# A nanobody against the helical face of a HEPN domain

A phenylalanine stands out from the helices at this site, a broad aromatic surface among arginines and acidic side chains. The target is a bacterial Swt1-like HEPN domain-containing protein, and the binder is a 119-residue nanobody. Every structure and every effect on binding here is a prediction, presumably a reasonable guess, and none has been measured.

Target sequence: MDNFLHVTAVEIRRYLAKNLPALDAEWWRKHVIDRLSFQQQRIAQEKGLTKLEDLDLAALLRIFDQNWFELSGREGSLPREARNWVKELQTIRNKWAHRSGQIMPATDIFRDLDTTGRLLSAIGGSPESLAEIEQ

Starting nanobody: QVQLQESGGGLVQAGGSLRLSCAASGSTSNIRIMGWYRQAPGKLRELVAAIRSSGRTVYADSVKGRFTISRDNAKNTVYLQMNSLKAEDTAVYYCNAYDYRGGDYLDYWGQGTQVTVSS

Predicted starting complex, target first:
Amino acid sequence: MDNFLHVTAVEIRRYLAKNLPALDAEWWRKHVIDRLSFQQQRIAQEKGLTKLEDLDLAALLRIFDQNWFELSGREGSLPREARNWVKELQTIRNKWAHRSGQIMPATDIFRDLDTTGRLLSAIGGSPESLAEIEQ
Amino acid sequence: QVQLQESGGGLVQAGGSLRLSCAASGSTSNIRIMGWYRQAPGKLRELVAAIRSSGRTVYADSVKGRFTISRDNAKNTVYLQMNSLKAEDTAVYYCNAYDYRGGDYLDYWGQGTQVTVSS
């Protein structure tokens, strides 16, 4: 069941890797590091993080949300609702991270996968990723 | 606000069939998931079936193969076809509509319709 969070991280990372460098030559500093929380910035500095592959889903969702206006203003832009799906996924990721091995109710799984599928479709997720979320 | 109106409940003999309907009205444009839950006396409310706007469904194991959920998105109406009914299916059946906006999960519930299966 946690596999959908991994798929989400892969697809968001792919989307950001394509779109953030197009915003500015200094995109790593301006659109990644500067958009992280204080704690995330400390971790990035301490570990010398330099690429999107080094970021976890929480960080990826944050920089997606914090760059919303820049990303949504691009040609082929995201639907307006997609920012809500990014924010929902922050809540979903936290819920799944804190479940302590509990079995998630079927309704929670059904709802969380619906949100995931909507965002992955909006960012052009691969057919394989979309099929995995549907299952 | 969303208002849900159930219909179709009643008394039926074991082995019989019923069809429940639930129409949503009000601010319905953002309803993502509709479904049916049930609650028998002294028990917790449980999921029976749910359906996304895409048509994808989920069923409780206890009703698989006997119940079918369907949805008319244009009418914002969800249906539950209940076949091969058993005494264990006796409960109040509640319609649910689900949305998420502004950081809040929004669940809307109908008033419930009684289904009674006699042996």

Numbering runs sequentially along each chain and follows no antibody scheme. At the start, the target's Phe110 is surrounded by the nanobody's Ile33, Ala50, Arg52 and Val58. Beside it, target Arg111 meets Asn96, Tyr98 and Asp107 of CDR3, while the nanobody's framework rests on target Thr107. Each trial alters the best nanobody so far, the incumbent, and is judged against it.

## The flank around target Glu88 and Thr91

The first trial changes tyrosine 105 to proline in CDR3, where the tyrosine only grazes target Thr91. Predicted affinity increases, and this becomes the incumbent. Pro105 has no lasting contact with the target, so contacts do not explain the gain. Proline restricts the backbone and may help hold the loop in a useful shape.

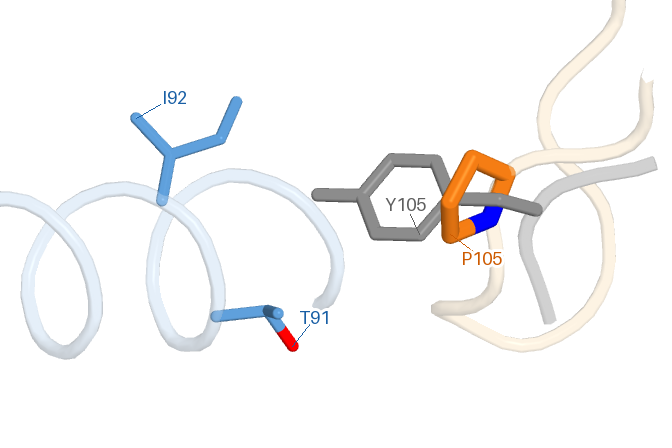
Tyrosine 105 to proline near target Thr91 and Ile92, with the old side chain gray, the new one orange and target residues blue, as in all the close-ups. Only one of the repeated predictions is pictured each time, with dashes for its possible hydrogen bonds; the description keeps to bonds found in a majority of the models.

Next come arginine 32 to tyrosine and serine 53 to tyrosine. In CDR1, Arg32 forms a salt bridge with target Glu88, hydrogen-bonds to Thr115 and lies against Arg118 despite their like charges. Ser53, in CDR2, hydrogen-bonds to that same Arg118. The predicted effect is strongly negative. Tyr32 still leans on Arg118 but cannot make the salt bridge, and Tyr53 finds no steady partner. The nanobody's Arg52 also loses its salt bridge to target Asp114. The lost polar contacts probably matter, though either substitution could be responsible.

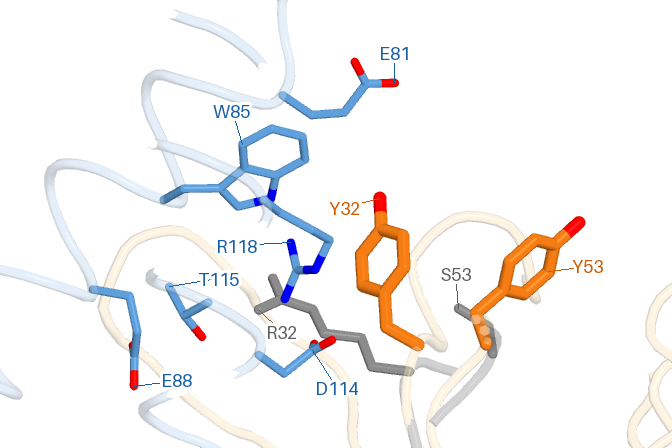
Arginine 32 to tyrosine and serine 53 to tyrosine, with target Glu88, Asp114, Thr115 and Arg118.

Glycine 103 to tyrosine puts a ring on a CDR3 position that just brushes target Thr91. Predicted affinity is essentially unchanged, and the incumbent stays. Tyr103 does reach target Asn84 and Lys87, but extra contact at this edge seems to be worth little.

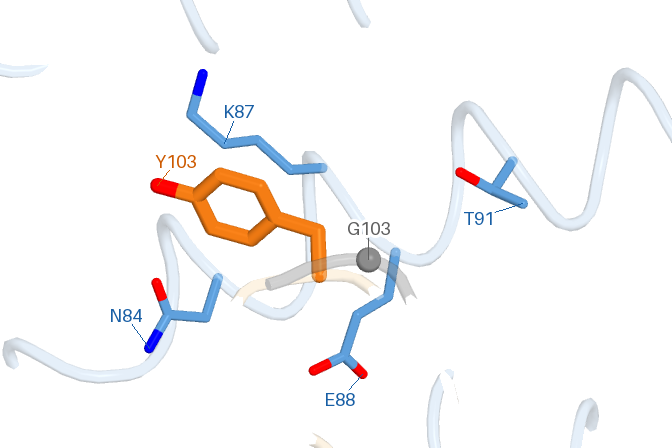
Glycine 103 to tyrosine, with target Asn84, Lys87, Glu88 and Thr91.

Arginine 32 to serine is then paired with tyrosine 98 to phenylalanine. The arginine touches target Glu88, Thr115 and Arg118 as before, and the tyrosine lies against target Arg111. By the model, this variant is much less likely to bind. Phe98 keeps its contact with Arg111, and Ser32 hydrogen-bonds to target Asp114 and Arg118. However, the Glu88 salt bridge is gone, and the nanobody's Tyr100 moves from Glu88 to target Trp85 and Thr115. Losing that hold on Glu88 is a plausible cause, although the missing hydroxyl at position 98 may contribute.

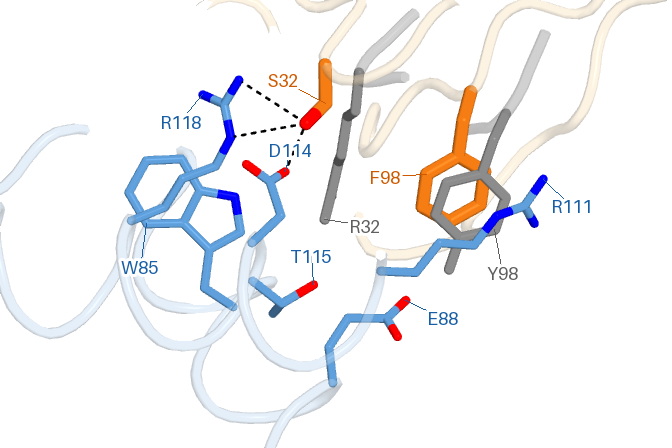
Arginine 32 to serine and tyrosine 98 to phenylalanine, with target Trp85, Glu88, Arg111 and Arg118.

## The central helix: target Phe110 and Arg111

Aspartate 107 to threonine replaces the CDR3 residue that forms a salt bridge with target Arg111. Predicted affinity decreases sharply. The model can no longer place the nanobody reliably, so there are no new contacts to read. A neutral threonine cannot balance the arginine's charge, which suggests that this ion pair anchors the loop.

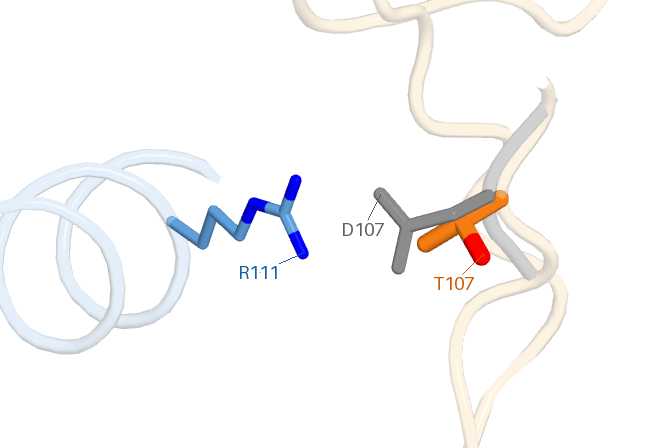
Aspartate 107 to threonine beside target Arg111, with the variant laid onto the earlier design's pose.

In CDR2, the next substitution is arginine 52 to tyrosine. This arginine lies along target Phe110, Leu113 and Asp114, hydrogen-bonds to the Phe110 backbone, and forms salt bridges with Asp114 and Glu134. The predicted effect is large and negative, and no dependable binding mode emerges. A rigid ring presumably cannot follow the path of a long, flexible side chain with hydrogen-bond donors at its tip.

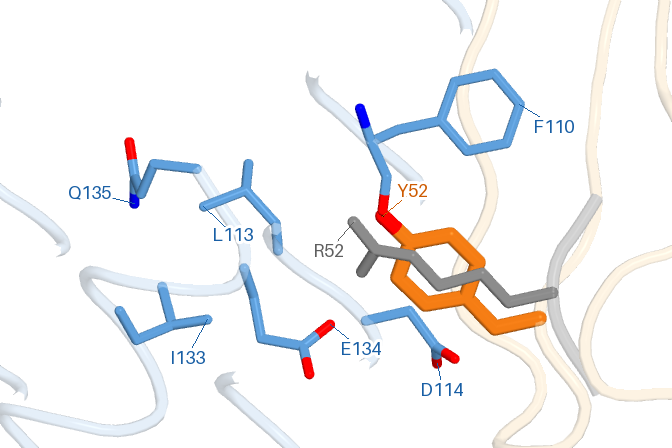
Arginine 52 to tyrosine, with target Phe110, Leu113, Asp114 and Glu134.

Arginine 52 to glutamate reverses the charge at that position, and comes with tyrosine 100 to phenylalanine, whose original ring rests on target Glu88. The model rates this nanobody less likely to bind. It docks differently, with Glu52 touching only target Phe110 and Phe100 skimming target Thr107. Repulsion from the target's Asp114 and Glu134 could drive the shift, but the two substitutions cannot be separated.

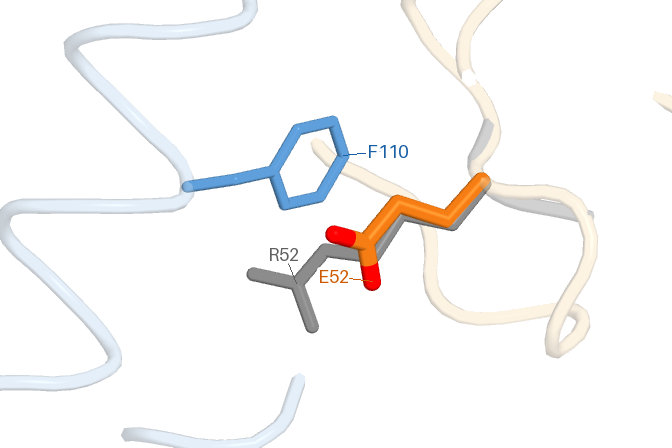
Arginine 52 to glutamate with target Phe110, the old binder laid onto the new pose.

Another trial combines arginine 52 to leucine with aspartate 107 to tryptophan, replacing the nanobody's links to the target's Phe110 backbone, Asp114, Glu134 and Arg111. Predicted affinity decreases steeply, and the placement becomes uncertain. Neither hydrophobic replacement can supply the charged contacts, and since each position has already proved sensitive alone, both may contribute.

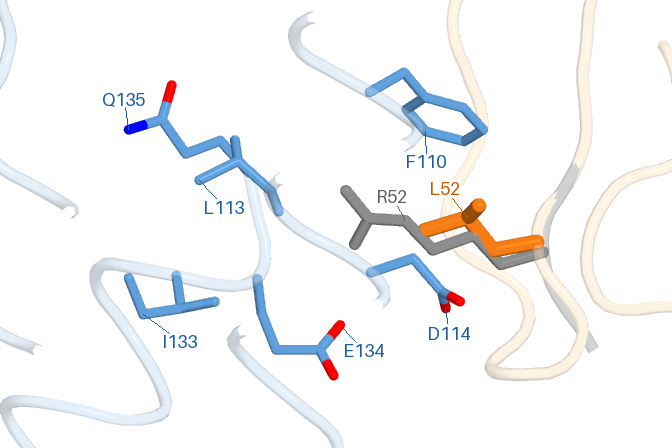
Arginine 52 to leucine near target Phe110, Leu113, Asp114 and Glu134, with the variant laid onto the earlier design's pose.

Tyrosine 98 to leucine removes the ring that lies against target Arg111. The variant is far less likely to bind, by the model, which finds no convincing orientation for it. A flat aromatic face suits an arginine, and branched leucine is probably a poor substitute. Phe98 kept this contact earlier, but that variant also fared badly, so we cannot say that a ring alone is enough.

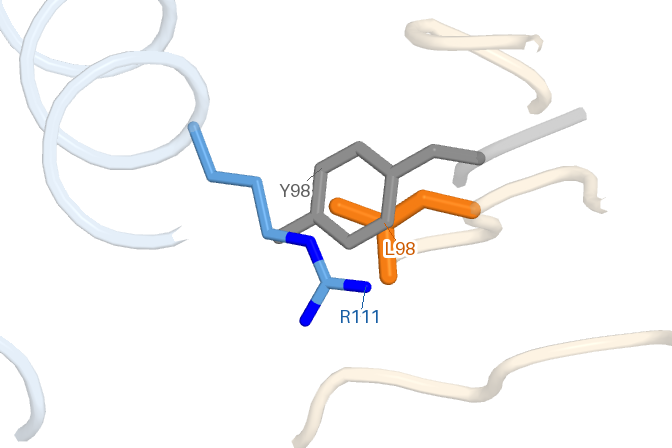
Tyrosine 98 to leucine, with target Arg111.

Isoleucine 33 to valine and aspartate 107 to proline are tried together. Ile33 nestles against target Phe110, Arg111 and Asp114, while the aspartate pairs with Arg111. The predicted effect is heavily negative, with no trustworthy complex to inspect. Loss of the salt bridge could account for it, as with threonine, leaving the effect of the smaller Val33 unknown.

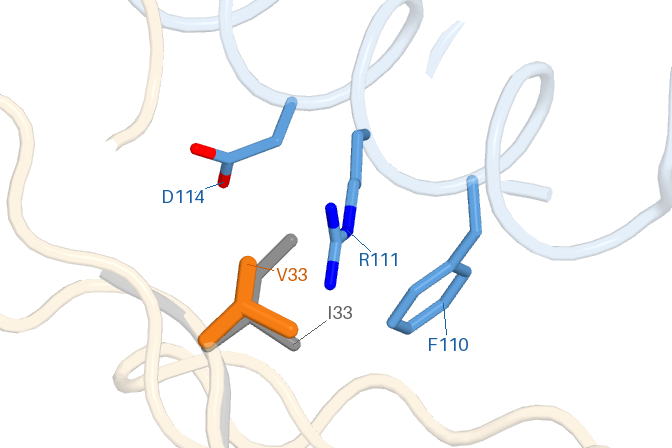
Isoleucine 33 to valine near target Phe110, Arg111 and Asp114, with the variant laid onto the earlier design's pose.

## CDR2, CDR1 and the target's charged residues

Isoleucine 51 to leucine accompanies arginine 56 to valine. Ile51 has only a glancing contact with target Phe110. Arg56 lies against target Glu134 and Gln135, with a salt bridge to Glu134 and a hydrogen bond to its backbone. Predicted affinity increases, and both substitutions pass into the incumbent. Leu51 remains marginal, Val56 simply rests on Glu134, and the nanobody's Arg52 loses its salt bridges to target Asp114 and Glu134. The contacts do not explain the gain, and neither substitution can claim it alone. These particular salt bridges appear dispensable, perhaps because water competes well for them.

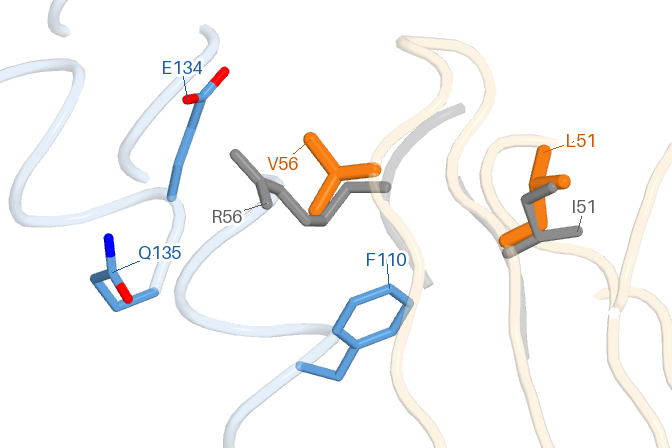
Arginine 56 to valine and isoleucine 51 to leucine, with target Phe110, Glu134 and Gln135.

Arginine 52 to valine follows. In this incumbent the arginine still hydrogen-bonds to the backbone of target Phe110 and lies along Phe110, Leu113 and Asp114. The model makes binding much less likely and settles on no reliable pose. Since the salt bridges were already absent, the arginine's value probably lies in its reach, its packing and that backbone hydrogen bond.

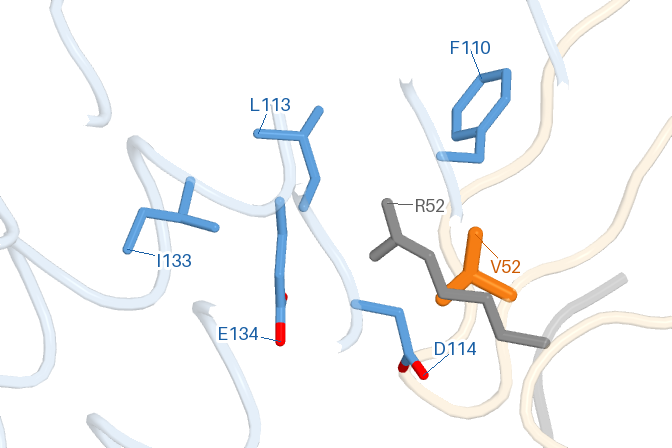
Arginine 52 to valine, with target Phe110, Leu113, Asp114 and Glu134.

Back in CDR1, arginine 32 to glutamine is made on its own, replacing the side chain that pairs with target Glu88 and lies against Arg118. There is a large decrease in predicted affinity. Gln32 keeps the Arg118 contact but loses the salt bridge, and the nanobody's Tyr100 again leaves Glu88 for target Trp85. Every replacement tried at position 32 lacks the positive charge, so pairing with Glu88 seems to outweigh any repulsion from Arg118.

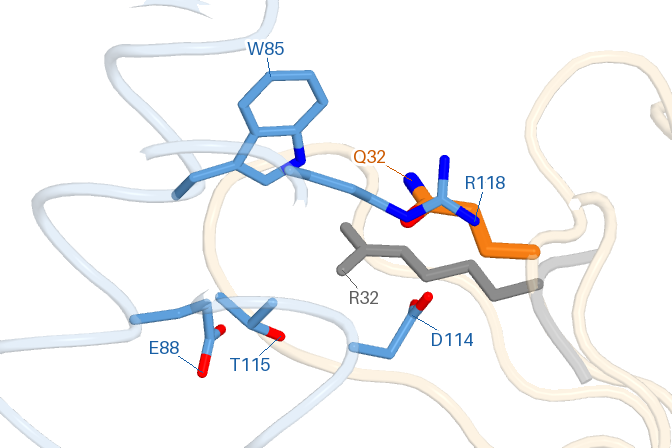
Arginine 32 to glutamine, with target Trp85, Glu88, Thr115 and Arg118.

Leucine 51 to valine is then combined with arginine 52 to histidine. The leucine hardly meets target Phe110, whereas the arginine binds its backbone and extends over Leu113 and Asp114. The predicted effect is severely negative, and the docking is unresolved. Histidine can donate a hydrogen bond but is probably too short for this one. That fits the other results at position 52, although Val51 may share the blame.

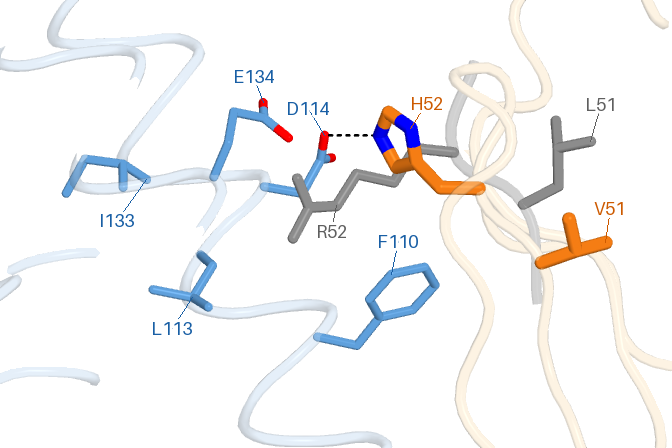
Arginine 52 to histidine and leucine 51 to valine, with target Phe110, Leu113, Asp114 and Glu134.

## The patch at target Ala106 and Phe110

Valine 58 to phenylalanine enlarges a CDR2 side chain that touches target Phe110. By the model, the nanobody is now more likely to bind, and it takes over as incumbent. Phe58 covers target Ala106 as well as Phe110. The nanobody's Leu47 also gains contact with Ala106, and its Val56 with Phe110. The larger ring likely completes a hydrophobic cluster over this nonpolar stretch of helix.

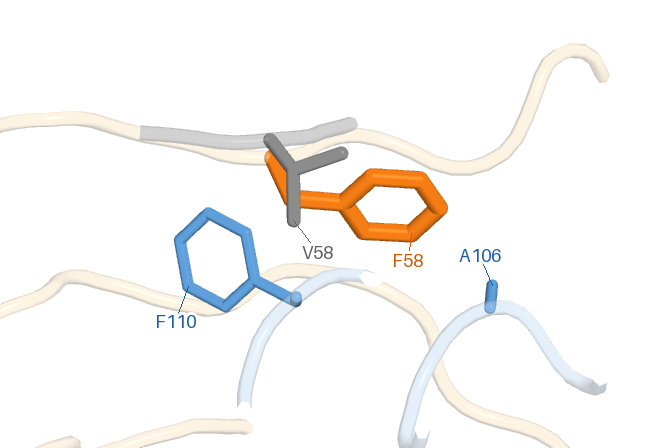
Valine 58 to phenylalanine, with target Ala106 and Phe110.

Threonine 57 to alanine comes with phenylalanine 58 to glycine. Thr57 is at the fringe of target Phe110, while Phe58 sits on both it and Ala106. Predicted affinity decreases, so the incumbent stands. Ala57 and Gly58 scarcely reach Phe110, and the nanobody's Val56 loses its contact there too. Removing the ring is the likelier cause, though it is not tested alone.

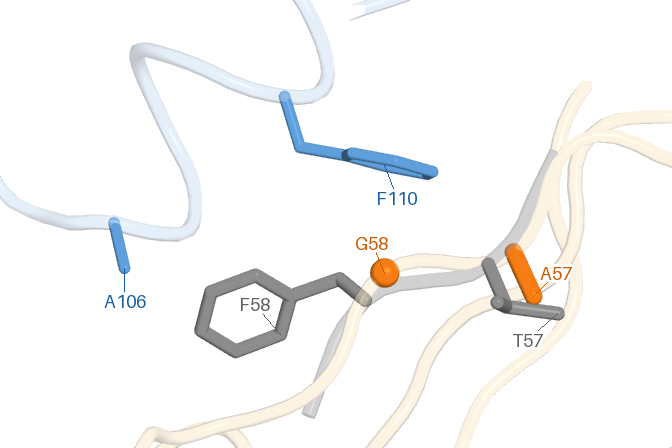
Phenylalanine 58 to glycine and threonine 57 to alanine, with target Ala106 and Phe110.

## The whole interface

The best design overall carries tyrosine 105 to proline, isoleucine 51 to leucine, arginine 56 to valine and valine 58 to phenylalanine. Its predicted affinity is far higher than that of the starting nanobody, and its interface is modelled with confidence.

Final nanobody: QVQLQESGGGLVQAGGSLRLSCAASGSTSNIRIMGWYRQAPGKLRELVAALRSSGVTFYADSVKGRFTISRDNAKNTVYLQMNSLKAEDTAVYYCNAYDYRGGDPLDYWGQGTQVTVSS

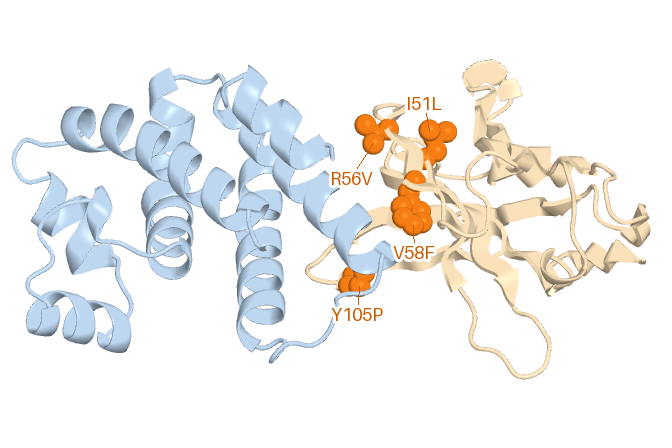
The final complex, with the target pale blue, the nanobody pale orange and the side chains that differ from the start as orange spheres.

The predictions favor a binder that covers target Phe110 and Ala106 with hydrophobic side chains: an aromatic ring at position 58, supported by Ile33, Leu47, Ala50 and Val56. They favor arginine at binder position 52 to reach the Phe110 backbone, and arginine at 32 to pair with target Glu88. Target Arg111 is best met by the binder's acidic Asp107 and aromatic Tyr98, with Asn96 adding a hydrogen bond. Proline is preferred to tyrosine at binder position 105, away from any steady contact.

The changes to avoid are shortening or neutralizing the binder's Arg32 or Arg52, removing the charge of its Asp107, and taking away the rings at 98 or 58. Salt bridges to target Glu134 appear optional, and added bulk toward target Asn84 and Lys87 brings no predicted gain.